A surface crowded with charges poses a chemical problem: its side chains are already well solvated, and a binder has to offer them something better than water. The site here lies on the helices of FlgN, a flagellar export chaperone from Alicyclobacillus, where glutamates and aspartates mingle with basic residues and a few nonpolar ones. The binder is a nanobody. All structures and binding outcomes here come from a model, and none has been measured.

Target sequence: MQATARHLLDVLKETLSHQERIRDLMVKHKQLLIDGKDLDALAVIKEIEEHSQVVVECERDRQAAVVEIAQNSEIEPDSLTVHNLLELPQLLSVREELTTTTTQLRKVLQEIILLRDEVEVLAQHAKAYSDMMLAAFHTAVSKPSNYGGSKSINAAFLSIRT

Starting nanobody: QVQLVESGGGLVRPGGSLRLSCAASGSISDSYRPGWYRQAPGKQRELVARITSYGITFYADSVKGRFTISRDNAKNAVYLQMNSLKPEDTAVYYCNARNYLDPDEQYWGQGTQVTVSS

Folding the sequences together gives this model.
């Protein structure tokens, strides 16, 4: 019981660490695009994708830990929210750290969403030109987004809450 | 099946260094994330460091800047370089490999003792 609570905390701390790195890389990526350093920007995208893959993997660990906690508490996993989860007696030993970590994670995810929107605006200008030219030749329209993994993780993380 | 064997533990003075090694006896696919955990007497086992097949790393705050995890895919081995060791680092260190596609599928080593004492 206590080992599962520590495990959930460890998974969330690992997730937070990679999300913080993703945020910092997105700031760097945005600046490289502004500076016109497209090859350097591409390398940063690849690093963002690698960290995003780790976050997806951590999400699987988080889901498994939550299911185990729910089973040990005889609660349906789908009924657990962040609020209900933090109130469980078996999580008391890590409650403060869990609260701090989830709060920090929400803040970082909000920053990532804003950064994604800023970068998407920059990419949409270039995409609009490309799509206009491709439409003239009746070809498939390119899809936007450089941060699809982060978006999916954001949705999954927000779903554990209320 | 995969068996993990740790080595490199021992007794060291504060400020010293140790390098832990974890050798896998079988093939570990890219879907596994090897890492190091530690368990001090009377405490719960905690994650210390983890590395992906692509070299992306994580470190617990208590060891960040002092410990470095690395891997050698050709030797099927994972290493933990521990520098600036403190008495608080005294623990049994365990190698772990967890399948990120199925988190219940994981392997643990037997552990290696690290003691930091003056």
């Amino acid at each position: 019981m206590q080992a599962t609570a520590r495990h959930l905390l460890d998974v969330l701390k690992e997730t937070l660490s990679h999300q913080e790195r993703i945020r910092d890389l997105m700031v760097k990526h945005k600046q490289l695009l502004i500076d016109g350093k497209d090859l350097d920007a591409l390398a940063v995208i690849k690093e963002i994708e690698e960290h995003s893959q780790v976050v997806v993997e951590c999400e699987r660990d988080r889901q498994a830990a939550v299911v185990e906690i729910a089973q040990n508490s005889e609660i349906e996993p789908d009924s657990l929210t962040v609020h209900n989860l933090l109130e469980l007696p078996q999580l008391l030993s890590v409650r403060e750290e869990l609260t701090t970590t989830t709060t920090q994670l929400r803040k970082v995810l909000q920053e990532i969403i804003l950064l994604r929107d800023e970068v998407e605006v920059l990419a949409q200008h270039a995409k609009a030109y490309s799509d206009m030219m491709l439409a003239a030749f009746h070809t498939a329209v390119s899809k936007p987004s450089n941060y699809g993994g982060s978006k999916s993780i954001n949705a999954a993380f927000l779903s554990i809450r209320t | 099946q995969v068996q993990l064997v740790e080595s490199g533990g021992g007794l060291v003075r504060p400020g010293g260094s140790l390098r832990l090694s974890c050798a896998a006896s079988g093939s570990i696919s890219d879907s596994y994330r090897p890492g190091w955990y530690r368990q001090a007497p009377g405490k719960q086992r905690e994650l210390v460091a983890r590395i992906t097949s692509y070299g992306i790393t994580f470190y617990a705050d208590s060891v960040k800047g002092r410990f470095t995890i690395s891997r050698d895919n050709a030797k099927n081995a994972v290493y933990l370089q521990m520098n600036s060791l403190k008495p608080e680092d005294t623990a049994v260190y365990y190698c772990n490999a967890r399948n990120y596609l199925d988190p219940d599928e994981q392997y643990w080593g037997q552990g290696t003792q690290v003691t930091v004492s003056s």

Numbering is sequential along each chain rather than by an antibody scheme. At the start, binder Arg33 in CDR1 forms salt bridges with target Glu14, Glu57 and Asp61, and Arg50 in CDR2 also pairs with Glu14. CDR2 and CDR3 add packing, while framework Gln44 and Leu47 meet target Gln2 and Asp10. Every edit is to the binder, and each variant is compared with the parent sequence, the best design so far.

With methionine in place of Ile56, aspartate in place of Phe58 and tyrosine in place of Leu101, predicted binding is greatly reduced. In CDR2, Ile56 packs against target Glu50, His51 and Val54, and Phe58 against Lys13, Glu14 and Ser17; Leu101 in CDR3 only grazes target Arg60. The variant has no reliable pose. Trading a ring for a carboxylate near Glu14 is a plausible cost, though the edits cannot be separated.

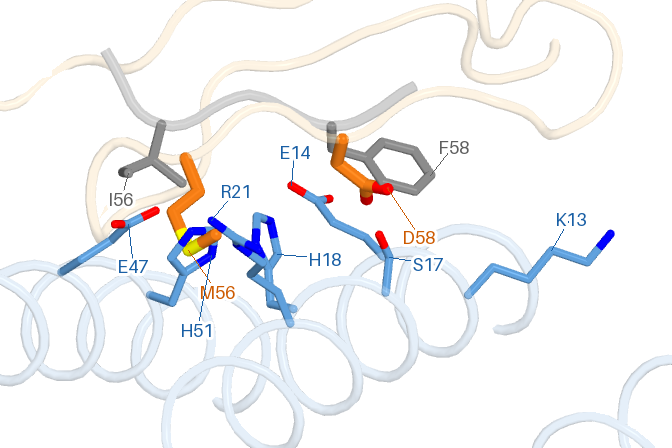
Methionine 56 and aspartate 58 on the parent's pose near target Lys13, Glu14 and His51, with old side chains gray, new ones orange and target residues blue. In every panel, a dashed line is a polar contact in that particular model; the discussion ignores those that don't recur across predictions.

Leucine in place of Pro103 makes the modelled interaction much weaker. This CDR3 proline rests on target Arg60 and Asp61, and with leucine the model cannot place the binder convincingly. Proline restricts the backbone, so it may shape the loop as well as supply a compact contact.

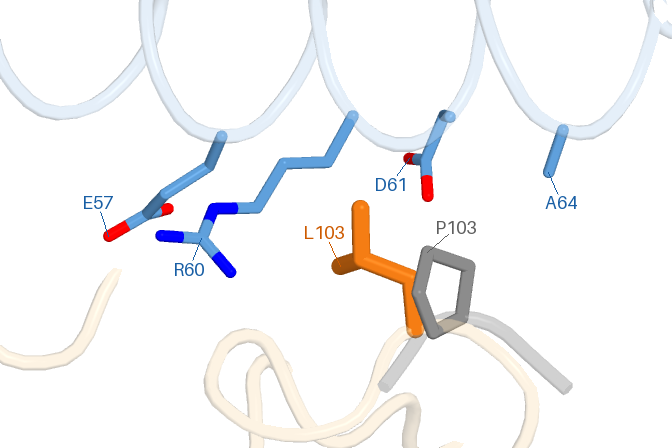
Leucine in place of Pro103, laid onto the parent's pose beside target Arg60 and Asp61.

A variant with phenylalanine in place of Ile28 and serine in place of Tyr54 is predicted to bind worse. Ile28 in CDR1 has no lasting target contact, while Tyr54 in CDR2 lies against target Glu50. Lost packing or a disturbed CDR1 could be responsible, but the new pose is too uncertain to tell.

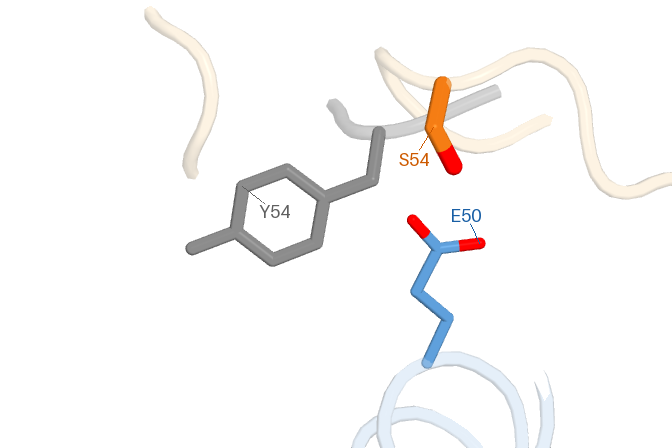
Serine in place of Tyr54, near target Glu50.

Given tyrosine in place of Phe58 and lysine in place of Leu101, the modelled interaction gets much stronger. The ring still covers target Lys13, Glu14 and Ser17, and the lysine, like the leucine, just brushes Arg60. These contacts do not explain the gain, although a hydroxyl and an added positive charge may suit a polar, largely acidic surface. This variant becomes the parent sequence.

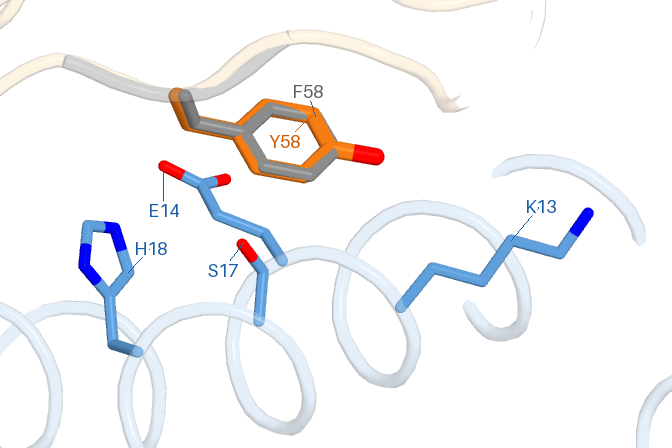
Tyrosine in place of Phe58, with target Lys13, Glu14, Ser17 and His18.

Arginine in place of Tyr100 reduces predicted binding. The CDR3 tyrosine packs on target Glu57, whereas the arginine forms a salt bridge with Glu14 and a backbone hydrogen bond to Ser17, with the nanobody docked differently. A new salt bridge need not help when the rest of the interface moves too.

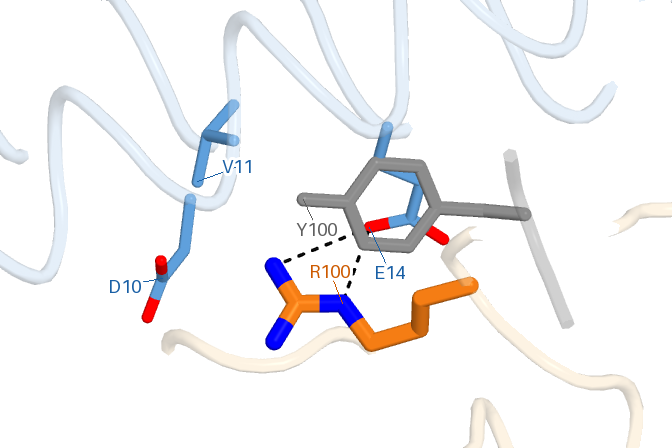
Arginine in place of Tyr100 near target Asp10, Val11 and Glu14, with the parent laid onto the new pose.

Putting phenylalanine in place of Tyr54 and aspartate in place of Pro103 leaves the modelled interaction far weaker. In the current parent, Tyr54 packs on target Glu50, Gln53 and Val54 and hydrogen bonds to Glu57, while Pro103 sits on Ala64. No dependable pose emerges. Phenylalanine lacks the hydroxyl, and aspartate both frees the loop and brings negative charge toward target Asp61; either edit could matter.

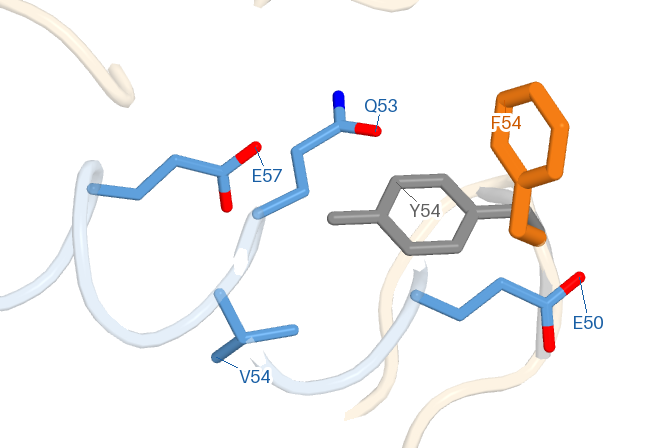
Phenylalanine in place of Tyr54, laid onto the parent's pose by target Glu50, Gln53, Val54 and Glu57.

With valine in place of Arg33 and asparagine in place of Gln106, the nanobody is predicted to bind much worse. Valine cannot reproduce the salt bridges to target Glu14, Glu57 and Asp61, and the docking becomes uncertain. Gln106 in CDR3 makes no consistent target contact, so the arginine is the likelier loss.

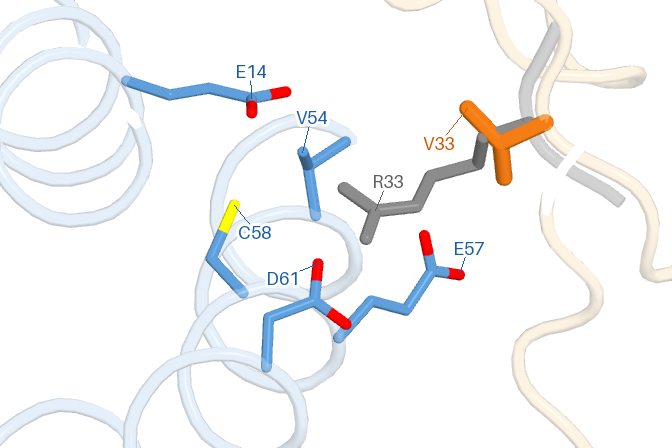
Valine in place of Arg33, laid onto the parent's pose near target Glu14, Glu57 and Asp61.

Predicted binding is reduced by aspartate in place of Ile56 together with methionine in place of Tyr100. Instead of packing on target Glu50 and Val54, residue 56 pairs with Arg21 and hydrogen bonds to His51, but comes close to the like charge of Glu47. Methionine leaves target Glu57 and only skims Glu50 and Gln53. As the pose shifts, binder Arg33 gains a salt bridge to Glu50 and Arg50 one to Glu57, while Leu47 loses target Asp10 and Tyr58 loses Lys13. The new pairings apparently fail to repay those losses.

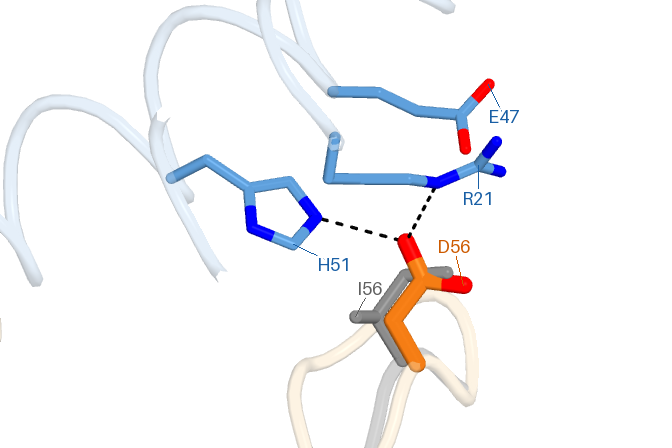
Aspartate in place of Ile56 with target Arg21, Glu47 and His51, the parent laid onto the new pose.

The modelled interaction gets weaker with leucine in place of Tyr54 and leucine in place of Ile56. Residue 54 keeps target Glu50 but gives up Gln53, Val54 and the hydrogen bond to Glu57. Residue 56 keeps Glu50 and His51 but also leaves Val54. The thinner CDR2 contact may account for the decline.

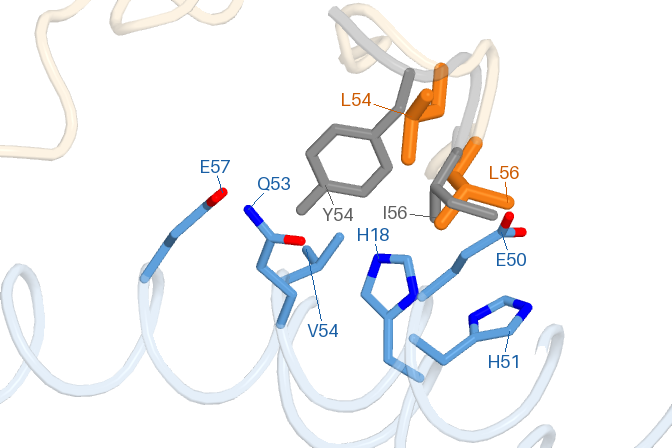
Leucines in place of Tyr54 and Ile56, facing target Glu50, His51, Val54 and Glu57.

Combining leucine in place of Ile56, arginine in place of Tyr100 and serine in place of Asp104 improves predicted binding. Leu56 again holds target Glu50 and His51 without Val54. This time Arg100 stays on target Glu57 and adds a salt bridge to the packing, while framework Glu46 settles against target Arg6. Residue 104 has no regular contact before or after, but removing its negative charge may help near an acidic surface. Arginine alone fared worse, so its value seems to depend on the accompanying edits. All three enter the parent sequence.

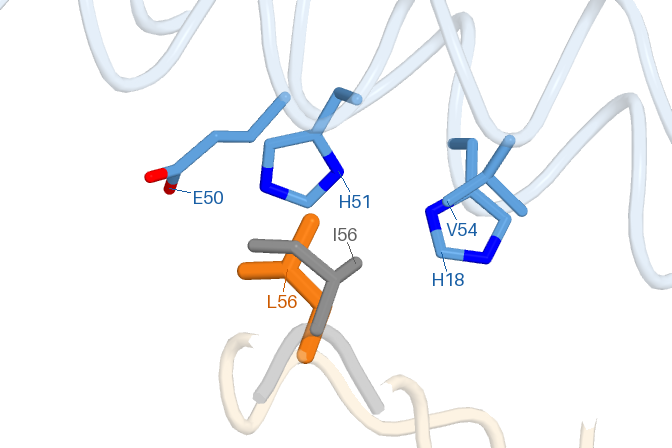
Leucine in place of Ile56, with target His18, Glu50, His51 and Val54.

Tryptophan in place of Arg50 sharply reduces predicted binding. The bulky, neutral ring cannot form the salt bridge to target Glu14, and the model settles on no trustworthy pose. Lost charge, crowding or both could be the cause.

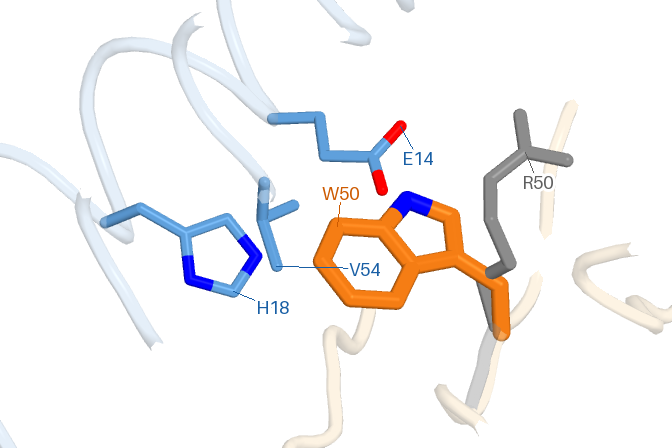
Tryptophan in place of Arg50, laid onto the parent's pose near target Glu14, His18 and Val54.

A variant carrying lysine in place of Ser31, serine in place of Leu56 and glycine in place of Ser104 is predicted to bind far worse. Of the replaced residues, only Leu56 steadily touches the target, at Glu50 and His51. Serine offers little packing surface and glycine may loosen CDR3, but without a credible pose the cause stays open.

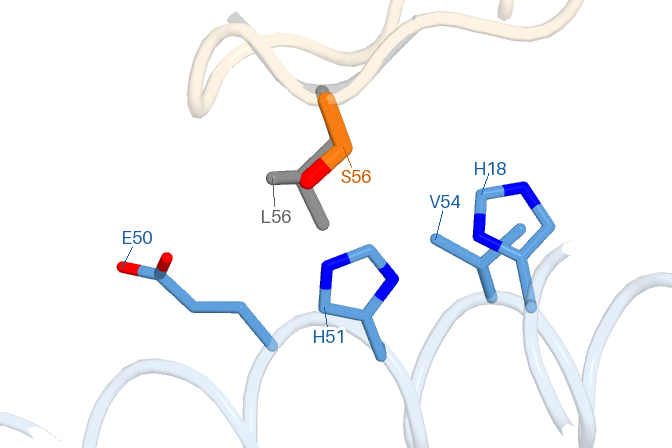
Serine in place of Leu56, laid onto the parent's pose by target Glu50 and His51.

With glycine in place of Arg50, the modelled interaction gets much weaker. The salt bridge to target Glu14 disappears, glycine makes no stable contact, and the binder docks another way. Since a tiny residue fares badly just as a large one does, the missing arginine is the simplest explanation for both.

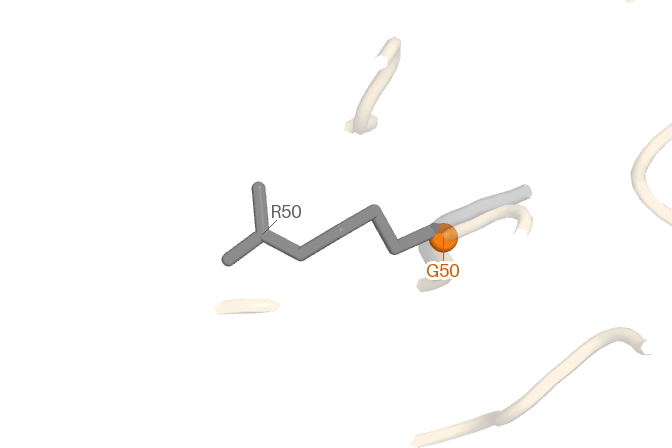
Glycine in place of Arg50, with the parent laid onto the new pose and no target residue near enough to draw.

Predicted binding falls steeply with phenylalanine in place of Arg33, tyrosine in place of Thr57 and leucine in place of Pro103. The edits remove the charge that engages target Glu14, Glu57 and Asp61, enlarge a CDR2 residue that hardly reaches target His18, and replace the proline lying on Arg60, Asp61 and Ala64. The pose is unresolved. Leucine at 103 was damaging alone earlier, so the other edits cannot be judged here.

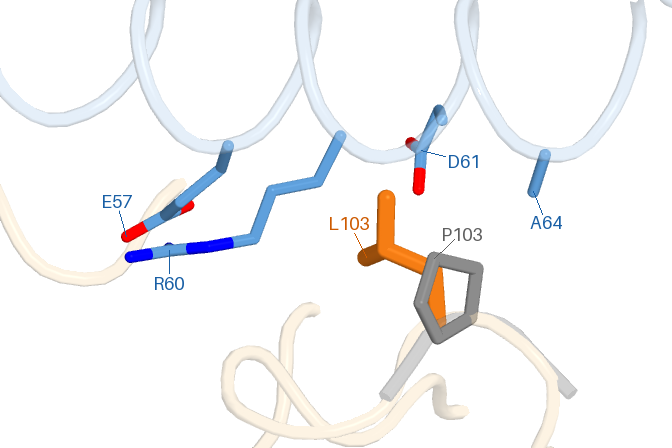
Leucine in place of Pro103, laid onto the parent's pose near target Arg60, Asp61 and Ala64.

Arginine in place of Tyr54 makes the modelled interaction stronger. In this parent the tyrosine packs only on target Glu50, and the arginine scarcely touches it. Elsewhere, binder Glu46 gains a salt bridge with target Arg6. Direct contact at 54 does not explain the improvement; longer-range attraction to the acidic helix might. The edit joins the parent sequence.

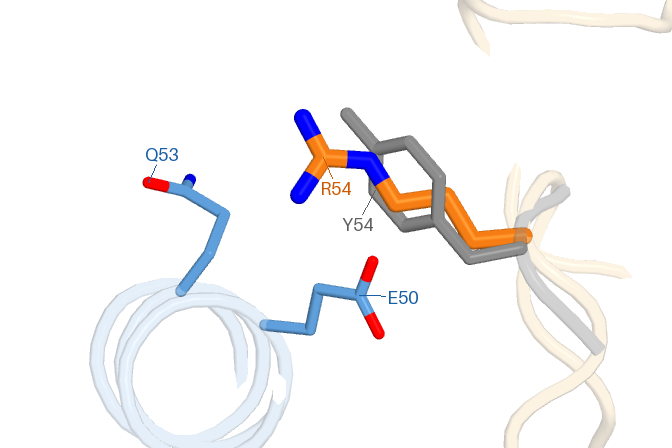
Arginine in place of Tyr54, near target Glu50 and Gln53.

With histidine in place of Arg33 and asparagine in place of Arg50, the nanobody is predicted to bind much worse. The arginines share target Glu14, and Arg33 also pairs with Glu57 and Asp61. Their replacements are shorter and largely neutral, and no firm pose remains, suggesting that polarity alone does not satisfy these carboxylates.

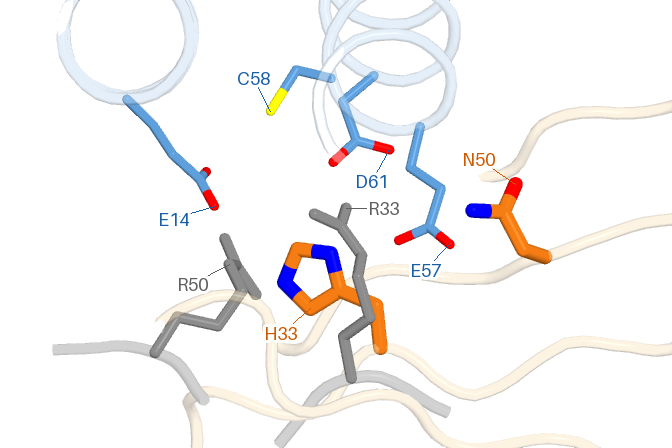
Histidine in place of Arg33 and asparagine in place of Arg50, with target Glu14, Glu57 and Asp61.

Restoring phenylalanine in place of Tyr58, tyrosine in place of Arg100 and leucine in place of Lys101 greatly reduces predicted binding. Residue 58 still covers target Lys13, Glu14 and Ser17, and residue 101 still grazes Arg60. Tyr100 packs on target Glu57 without the salt bridge, and binder Arg50 loses its packing on Glu14. The drop fits a preference for positive charge in CDR3, though the lost hydroxyl may contribute.

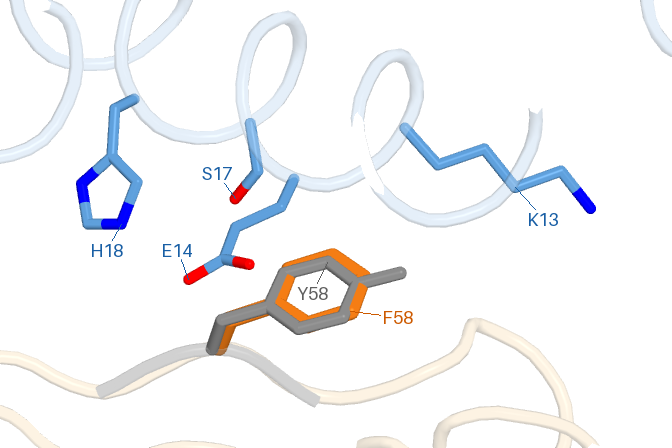
Phenylalanine in place of Tyr58, with target Lys13, Glu14, Ser17 and His18.

The best design overall carries Arg54, Leu56, Tyr58, Arg100, Lys101 and Ser104. It is predicted to bind far better than the starting nanobody, with a confidently modelled interface.

Final nanobody: QVQLVESGGGLVRPGGSLRLSCAASGSISDSYRPGWYRQAPGKQRELVARITSRGLTYYADSVKGRFTISRDNAKNAVYLQMNSLKPEDTAVYYCNARNRKDPSEQYWGQGTQVTVSS

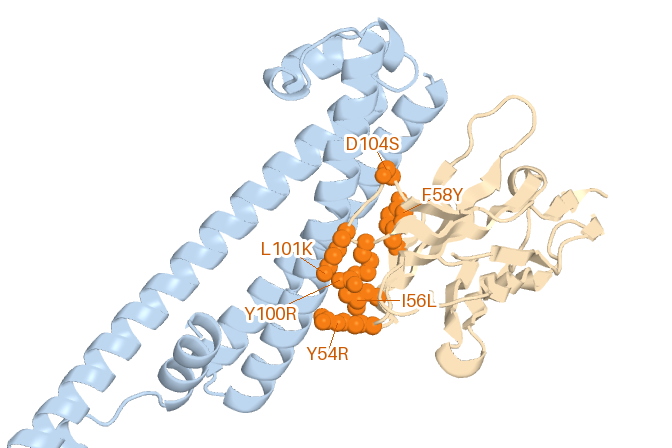
The final complex, with the target pale blue, the binder pale orange and side chains that differ from the start as orange spheres.

For this target, the predictions favor long, positively charged side chains facing the cluster of Glu14, Glu57 and Asp61: binder Arg33 and Arg50 above all, and Arg100 when accompanied by Leu56 and Ser104. Around that center they favor an aliphatic residue at 56 against target Glu50 and His51, an aromatic ring at 58 over Lys13, Glu14 and Ser17, and proline at 103 against Arg60, Asp61 and Ala64. The framework takes part too, with Gln44 and Glu46 on target Arg6 and Leu47 on Asp10. Arginine at 54 is favored despite little direct contact, as is lysine at 101, tested only alongside tyrosine at 58. The predictions argue against neutralizing Arg33 or Arg50, replacing Pro103, and accepting new salt bridges at the cost of the established pose. Aspartate at 56, 58 or 103 also looks unpromising, though each was tried only with other edits.